Nanobody replacements against bacterial gluconokinase

The target is bacterial gluconokinase: MLNTSKVFVVMGISGTGKSTVGKMLAKKLKINFYDGDDFHPKENIQKMSTGKALNDEDRHGWLVELNTLAKKQKFMGAVIACSALKQKYRDTLAQDMGTDLIFVHLEGSFELVKSRLENRKGHFMPVKLLQSQFDSLEPPKDAITVSVAENPDKILKAILKKLSISDKQSG

The starting binder is a nanobody, numbered sequentially along its chain: QVQLQESGGGLVQAGGSLRLSCKASGIDLSETSMTWYRQAPGKERELVALITKGGLTHTVDSVKGRFTISRDNVQNTVYLEMNNLKPEDTAVYYCNAYDFEGDISYWGQGTQVTVSS

Modelled complex:
């Protein structure tokens, strides 16, 4: 129904449910879901797995790959999960996409996200690392922002409602 | 606390096969990129195979067609199937889990593979 000429980037801090909400959105819209973490060049994987931080040049190549994906999926639509915490990352992701790429920002308070990560089986993130992500976040001004305080079904409904409102206003 | 434990190593004759396992606790492997590395005596640790969060795999040219990486999310375990082993494959094999959300890497303690000629 809401198909097919839009690419959605579901972004946010760790623990906000980007993959879960992204997959649900993709299923509802009948378009493919892609996890941005699957698109790192092998050189980035090697660097990260050996304990070295990626610099902006390393991230740039990865983000260009995701932009290439977005362009390829422009006609059919797609949902891409990517943290995309800084504006310059979002600028690269959206290069030459205009209004065909929409950021969906999953927003949660530090305490809510911390609680969710602590309750997630098999996952551990030190509070210091979570704080670093919050410090890095440059909140998007042009995104559809939804709170993750709700359950996933309500989060999805909120996204769809805002897409419908935005669609009517532009159309 | 995150723990990765490799098993399945040992001594094998050239041409033989082994399956390495890496069982994780404290981390959900379906949310990570998993990599097998190896380190031969006197050499640097090198990537052998990886499996992405979404299940895409890559193996390096030196083991392409002989080694296969896979993951069982129910058992929270990653495997390395090693066939047609050569003396050059002799090394300590390490599994690595990279957590993209935490920007942090976890290592197992390694398992020895020795391939006799």
């Amino acid at each position: 129904m809401l198909n097919t000429s839009k690419v959605f980037v579901v972004m946010g801090i760790s623990g906000t449910g980007k993959s879960t909400v992204g997959k649900m959105l993709a299923k509802k819209l009948k378009i493919n879901f892609y996890d941005g973490d699957d698109f790192h060049p092998k050189e980035n994987i090697q660097k990260m797995s050996t304990g070295k931080a990626l610099n902006d040049e390393d991230r740039h190549g990865w983000l260009v790959e995701l932009n290439t994906l977005a362009k390829k999926q422009k006609f059919m639509g797609a949902v891409i999960a990517c943290s995309a915490l800084k504006q310059k990352y979002r600028d690269t992701l959206a290069q030459d996409m205009g209004t065909d790429l929409i950021f969906v920002h999953l927003e949660g308070s530090f305490e809510l996200v911390k609680s969710r990560l602590e309750n997630r089986k098999g996952h551990f993130m030190p509070v210091k690392l979570l704080q670093s992500q919050f410090d890095s976040l440059e909140p998007p001004k042009d995104a559809i922002t939804v709170s993750v305080a709700e359950n996933p079904d309500k989060i999805l409904k909120a996204i769809l409602k805002k897409l419908s409102i935005s669609d009517k206003q532009s159309g | 606390q995150v723990q990765l434990q490799e098993s399945g190593g040992g001594l094998v004759q050239a041409g033989g096969s082994l399956r390495l396992s890496c069982k994780a606790s404290g981390i959900d492997l379906s949310e990570t990129s998993m990599t097998w590395y190896r380190q031969a005596p006197g050499k640097e640790r090198e990537l052998v195979a990886l499996i992405t969060k979404g299940g895409l795999t890559h193996t390096v040219d030196s083991v392409k067609g002989r080694f296969t990486i896979s993951r069982d999310n129910v058992q929270n375990t990653v495997y390395l199937e090693m066939n047609n082993l050569k003396p050059e494959d002799t090394a300590v094999y390490y599994c690595n889990a990279y957590d993209f959300e935490g920007d942090i890497s976890y290592w197992g303690q390694g398992t020895q593979v020795t391939v006799s000629s």

All structures and binding changes here are computer predictions, not measurements.

What happens when the starting binder receives both p.Thr52Val in CDR2 and p.Ser105Phe in CDR3?

Result: Predicted binding is far weaker, with no reliable placement on the target. Binder Thr52 originally hydrogen-bonds to target Asp38, and binder Ser105 to the backbone of target Ser49. Neither new side chain can form such bonds, but their separate effects are unknown.

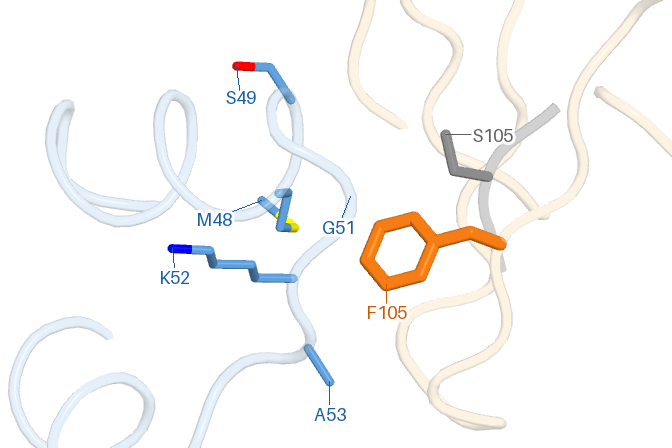
The p.Ser105Phe site near target Met48, Ser49 and Gly51, with the old side chain gray, the new one orange and target residues blue. The close-ups each come from a single predicted structure, whose polar contacts are dashed; a bond that most other predictions lack is treated as absent in the text.

How does the starting design respond to p.Tyr98Trp in CDR3?

Result: This mutant is predicted to bind much worse. Binder Tyr98 rests against Met48 in a target helix, whereas tryptophan yields no trustworthy complex. Its double ring may be too bulky here.

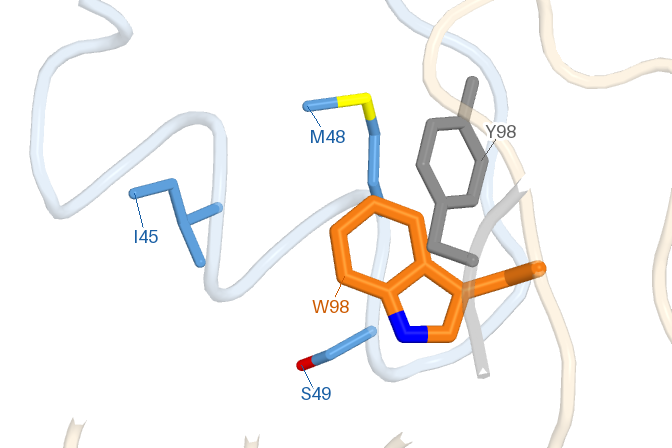
The p.Tyr98Trp site beside target Ile45, Met48 and Ser49.

What does p.Thr52Asp do on its own?

Result: It is predicted to impair binding severely, leaving the binder's position uncertain. The threonine's hydrogen-bond partner is target Asp38, so the replacement probably sets one negative charge against another.

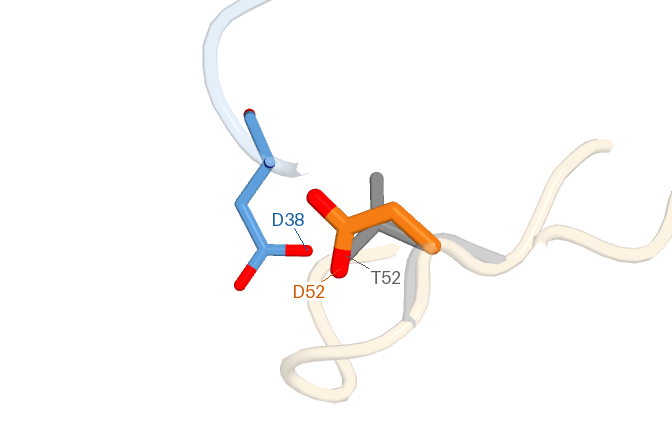
The p.Thr52Asp mutant laid onto the earlier design's pose, beside target Asp38.

What follows from p.Glu101Trp in CDR3?

Result: Predicted binding weakens sharply, and no dependable complex emerges. Binder Glu101 touches target Ser14, forms a salt bridge with target Arg120 and hydrogen-bonds through its backbone to target Gln133. Tryptophan cannot keep the charge pairing and may crowd the site.

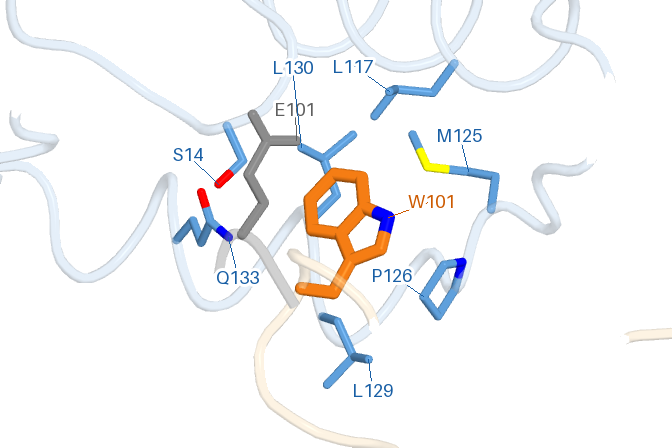
The p.Glu101Trp site among target Ser14, Met125, Leu129 and Gln133.

How does p.Lys53Arg in CDR2 fare?

Result: The mutant is predicted to bind far worse and cannot be placed reliably. Binder Lys53 forms salt bridges with target Asp35 and Asp37, while its backbone bonds to target Asp38. Arginine keeps the charge, so its broader, flat tip may be the obstacle.

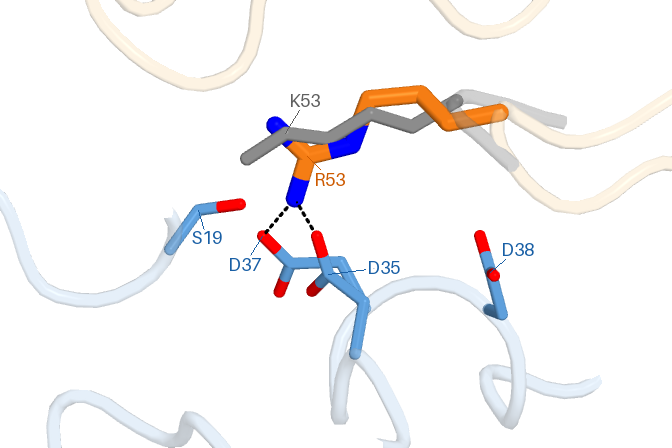
The p.Lys53Arg site with target Ser19, Asp35, Asp37 and Asp38.

What is the effect of p.Asn96Gln in CDR3?

Result: This replacement is predicted to impair binding greatly, with no convincing arrangement of the pair. Binder Asn96 lies against target Ser49 and hydrogen-bonds to its backbone. Glutamine offers the same amide one carbon farther out, perhaps overshooting that partner.

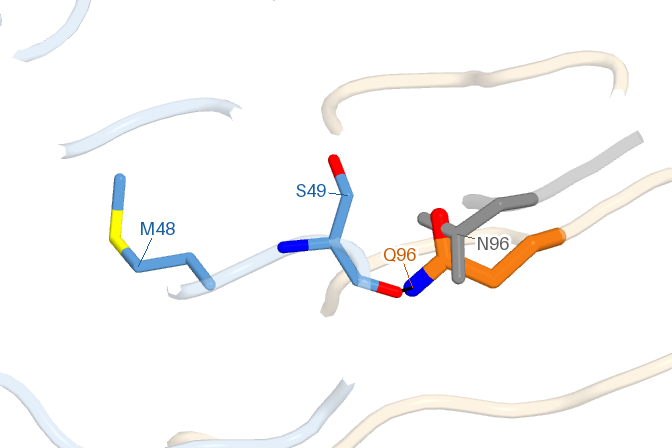
The p.Asn96Gln site next to target Met48 and Ser49.

What comes of p.Phe100Val in CDR3?

Result: Predicted binding is much weaker. The ring of binder Phe100 nestles among target Asp37, His40, Ile45 and Met48. Valine, which gives no settled binding position, is probably too small to span them.

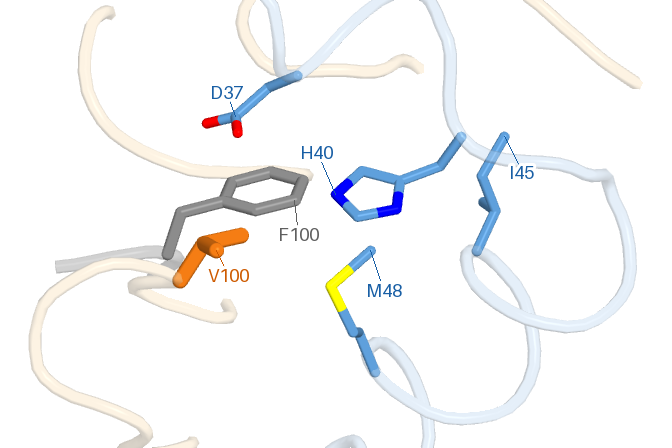
The p.Phe100Val site among target Asp37, His40, Ile45 and Met48.

What does p.Asp28Thr do in CDR1?

Result: Predicted binding is essentially unchanged. Binder Asp28 has no lasting target contact, while Thr28 hydrogen-bonds to the backbone of Gly122 in a target loop. Meanwhile, binder Lys53 loses its packing against target Asp35, so gain and loss may cancel. The starting design remains the running best.

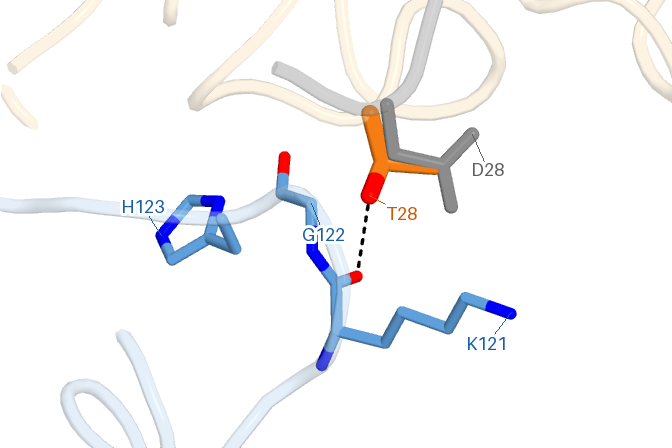
The p.Asp28Thr site beside target Lys121, Gly122 and His123.

How does the running best respond to p.Thr52Arg?

Result: The mutant is predicted to bind better and becomes the running best. Where threonine hydrogen-bonds to target Asp38, arginine stays against that residue and bonds to the backbone of both it and target His40. A long, positive hydrogen-bond donor plausibly suits this acidic patch in a way that valine and aspartate cannot.

Elsewhere, binder Gly26, Lys53 and His58 gain hydrogen bonds to target Phe124, Ser19 and Lys42, respectively. Binder Asn96 and Ser105 lose theirs to the target's Ser49 backbone, and binder Leu47 leaves target Gln46.

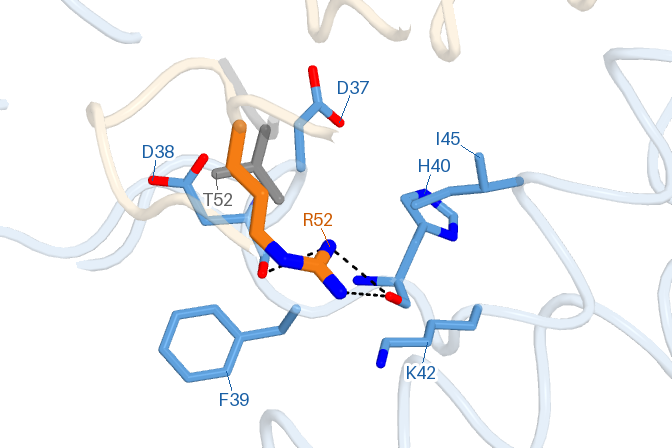
The p.Thr52Arg site with target Asp37, Asp38, Phe39 and His40.

With Arg52 carried forward, what do p.Asp103Phe and p.Tyr106Asn do together in CDR3?

Result: The pair is predicted to impair binding heavily, and the complex becomes uncertain. Binder Asp103 touches target Ala53 and forms a salt bridge with target Arg59, while binder Tyr106 has no persistent target contact. Losing the bridge is a plausible cause, but neither replacement is tested alone.

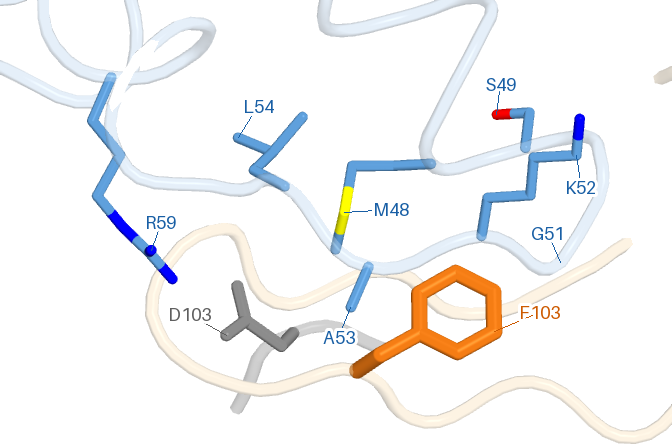
The p.Asp103Phe site near target Ala53, Leu54 and Arg59.

What happens when the running best receives p.Phe100Leu?

Result: This mutant is predicted to bind much worse, lacking a reliable position on the target. Leucine is larger than valine, yet apparently still cannot stand in for a flat ring among target Asp37, His40, Ile45 and Met48.

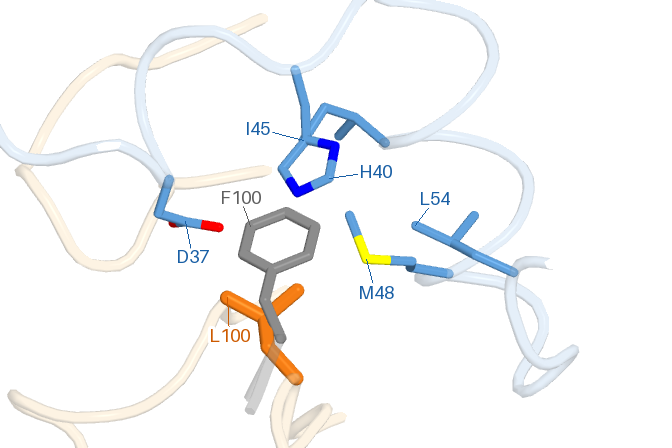
The p.Phe100Leu site among target Asp37, His40, Ile45, Met48 and Leu54.

How does p.Asp99Val in CDR3 fare?

Result: Predicted binding is far weaker. Binder Asp99 only grazes target Met48 and Met125, and valine only brushes target His123, so the local contacts explain little. The binder also loses Gly26's backbone bond to target Phe124, His58's bond to target Lys42 and Tyr98's packing against target Ile45. The aspartate may help hold CDR3 in shape.

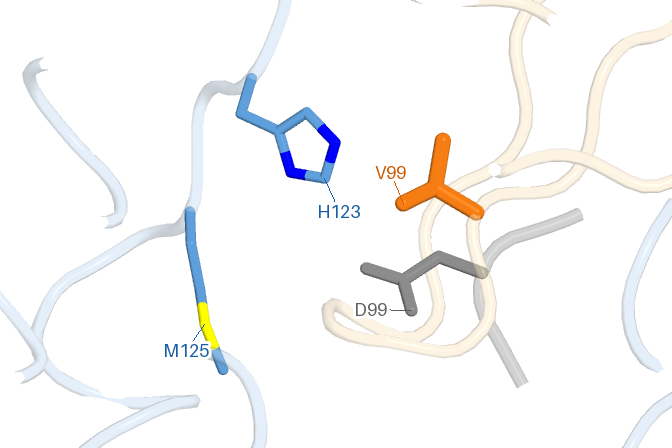
The p.Asp99Val site near target His123 and Met125.

What is the effect of p.Tyr98Val?

Result: It is predicted to improve binding, and it joins Arg52 in the running best. In the preceding running best, binder Tyr98 touches target Ile45, Met48 and Ser49, whereas valine keeps only Met48. However, binder Leu47 regains target Gln46, binder Leu50 meets target Lys42 and binder Asn96 hydrogen-bonds to target Ser49, although binder Lys53 loses its bond to target Ser19. Together with the tryptophan result, this suggests that less bulk here lets neighboring residues settle against the target helix.

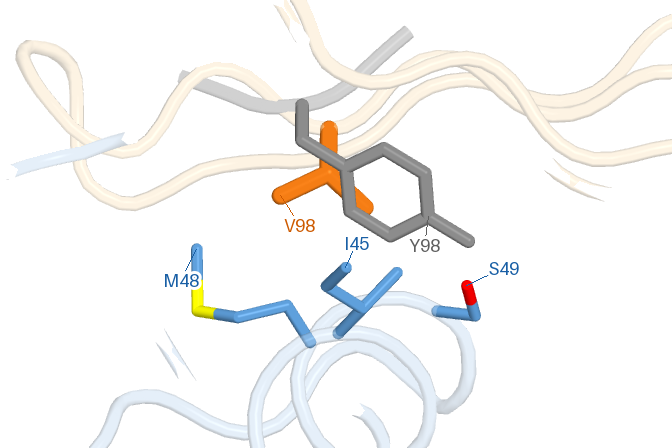
The p.Tyr98Val site beside target Ile45, Met48 and Ser49.

With Arg52 and Val98 in place, what does p.Phe100Pro do?

Result: The mutant is predicted to bind far worse. Binder Phe100 now contacts target Asp37, His40, Asn44, Ile45, Met48 and Leu54, of which proline retains only Asp37 and Met48. Binder Arg52 loses its bond to the target's Asp38 backbone, and binder Leu50 leaves target Lys42. New contacts from binder Val98 and Ser105 to target Ser49 apparently cannot compensate for the missing ring.

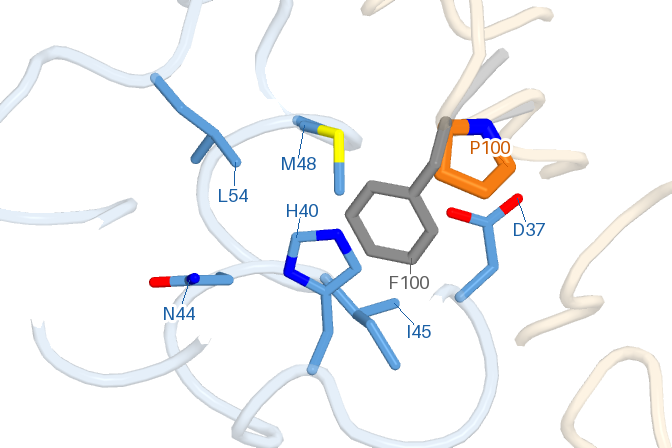
The p.Phe100Pro site among target Asp37, His40, Asn44, Ile45, Met48 and Leu54.

What happens when p.Gly54Asn in CDR2 is combined with p.Gly102Ile in CDR3?

Result: Predicted binding is stronger, and both replacements enter the running best. Binder Asn54 keeps glycine's backbone bond to target Asp38 and adds packing against it. Binder Ile102 sits against the hydrophobic target residues Met125 and Leu129, which glycine hardly reaches. Binder Lys53 gains packing against target Asp37, while binder Ile104 loses touch with target Leu129. Both new side chains may fill spare space, but the credit cannot be divided.

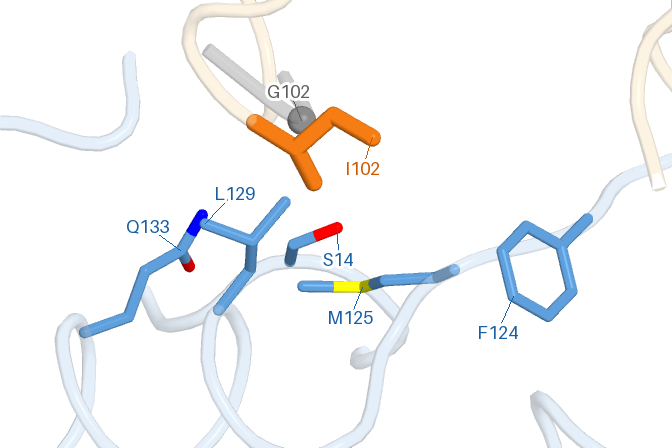
The p.Gly102Ile site near target Phe124, Met125 and Leu129.

The overall best design carries p.Thr52Arg, p.Gly54Asn, p.Tyr98Val and p.Gly102Ile, and is predicted to bind far better than the start, with a confidently modelled interface.

Its sequence is: QVQLQESGGGLVQAGGSLRLSCKASGIDLSETSMTWYRQAPGKERELVALIRKNGLTHTVDSVKGRFTISRDNVQNTVYLEMNNLKPEDTAVYYCNAVDFEIDISYWGQGTQVTVSS

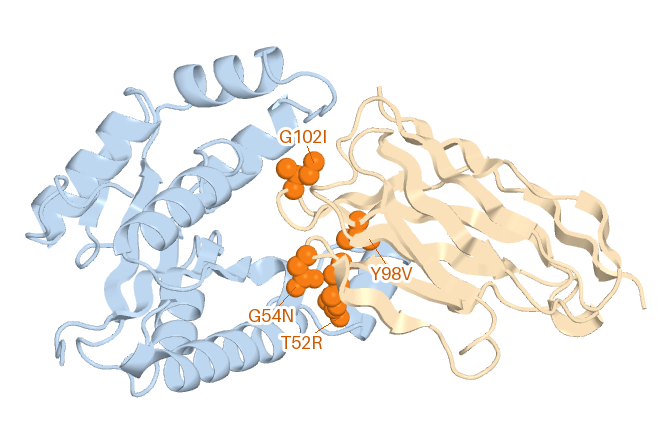
The whole final complex, with the target pale blue, the binder pale orange and side chains that differ from the start as orange spheres.

The predictions favor positive CDR2 side chains facing the target's acidic patch: binder Arg52 at the backbone of target Asp38 and His40, and binder Lys53 at target Asp35 and Asp37. In CDR3 they favor an aromatic Phe100 among target His40, Ile45 and Met48, a compact hydrophobic Val98 against target Met48, and a short, polar Asn96 at target Ser49. Binder Asn54 against target Asp38 and hydrophobic binder Ile102 against target Met125 and Leu129 are supported only as a pair.

They also favor keeping the acidic CDR3 residues. In the final complex, binder Asp99 hydrogen-bonds to target His123, binder Glu101 pairs with target Lys18 despite lying near the like-charged target Asp37, and binder Asp103 pairs with target Arg59. The binder's CDR1 backbone holds the target loop from Gly122 to Phe124, and its framework residues Tyr37 and Trp107 bond to target Ser49.

On the binder, the predictions argue against a negative charge at position 52, tryptophan at 98 or 101, valine at 99 and smaller nonaromatic residues at 100. Even conservative replacements, arginine at 53 or glutamine at 96, are predicted to impair binding, so this target appears to need the right length and shape as well as the right chemistry.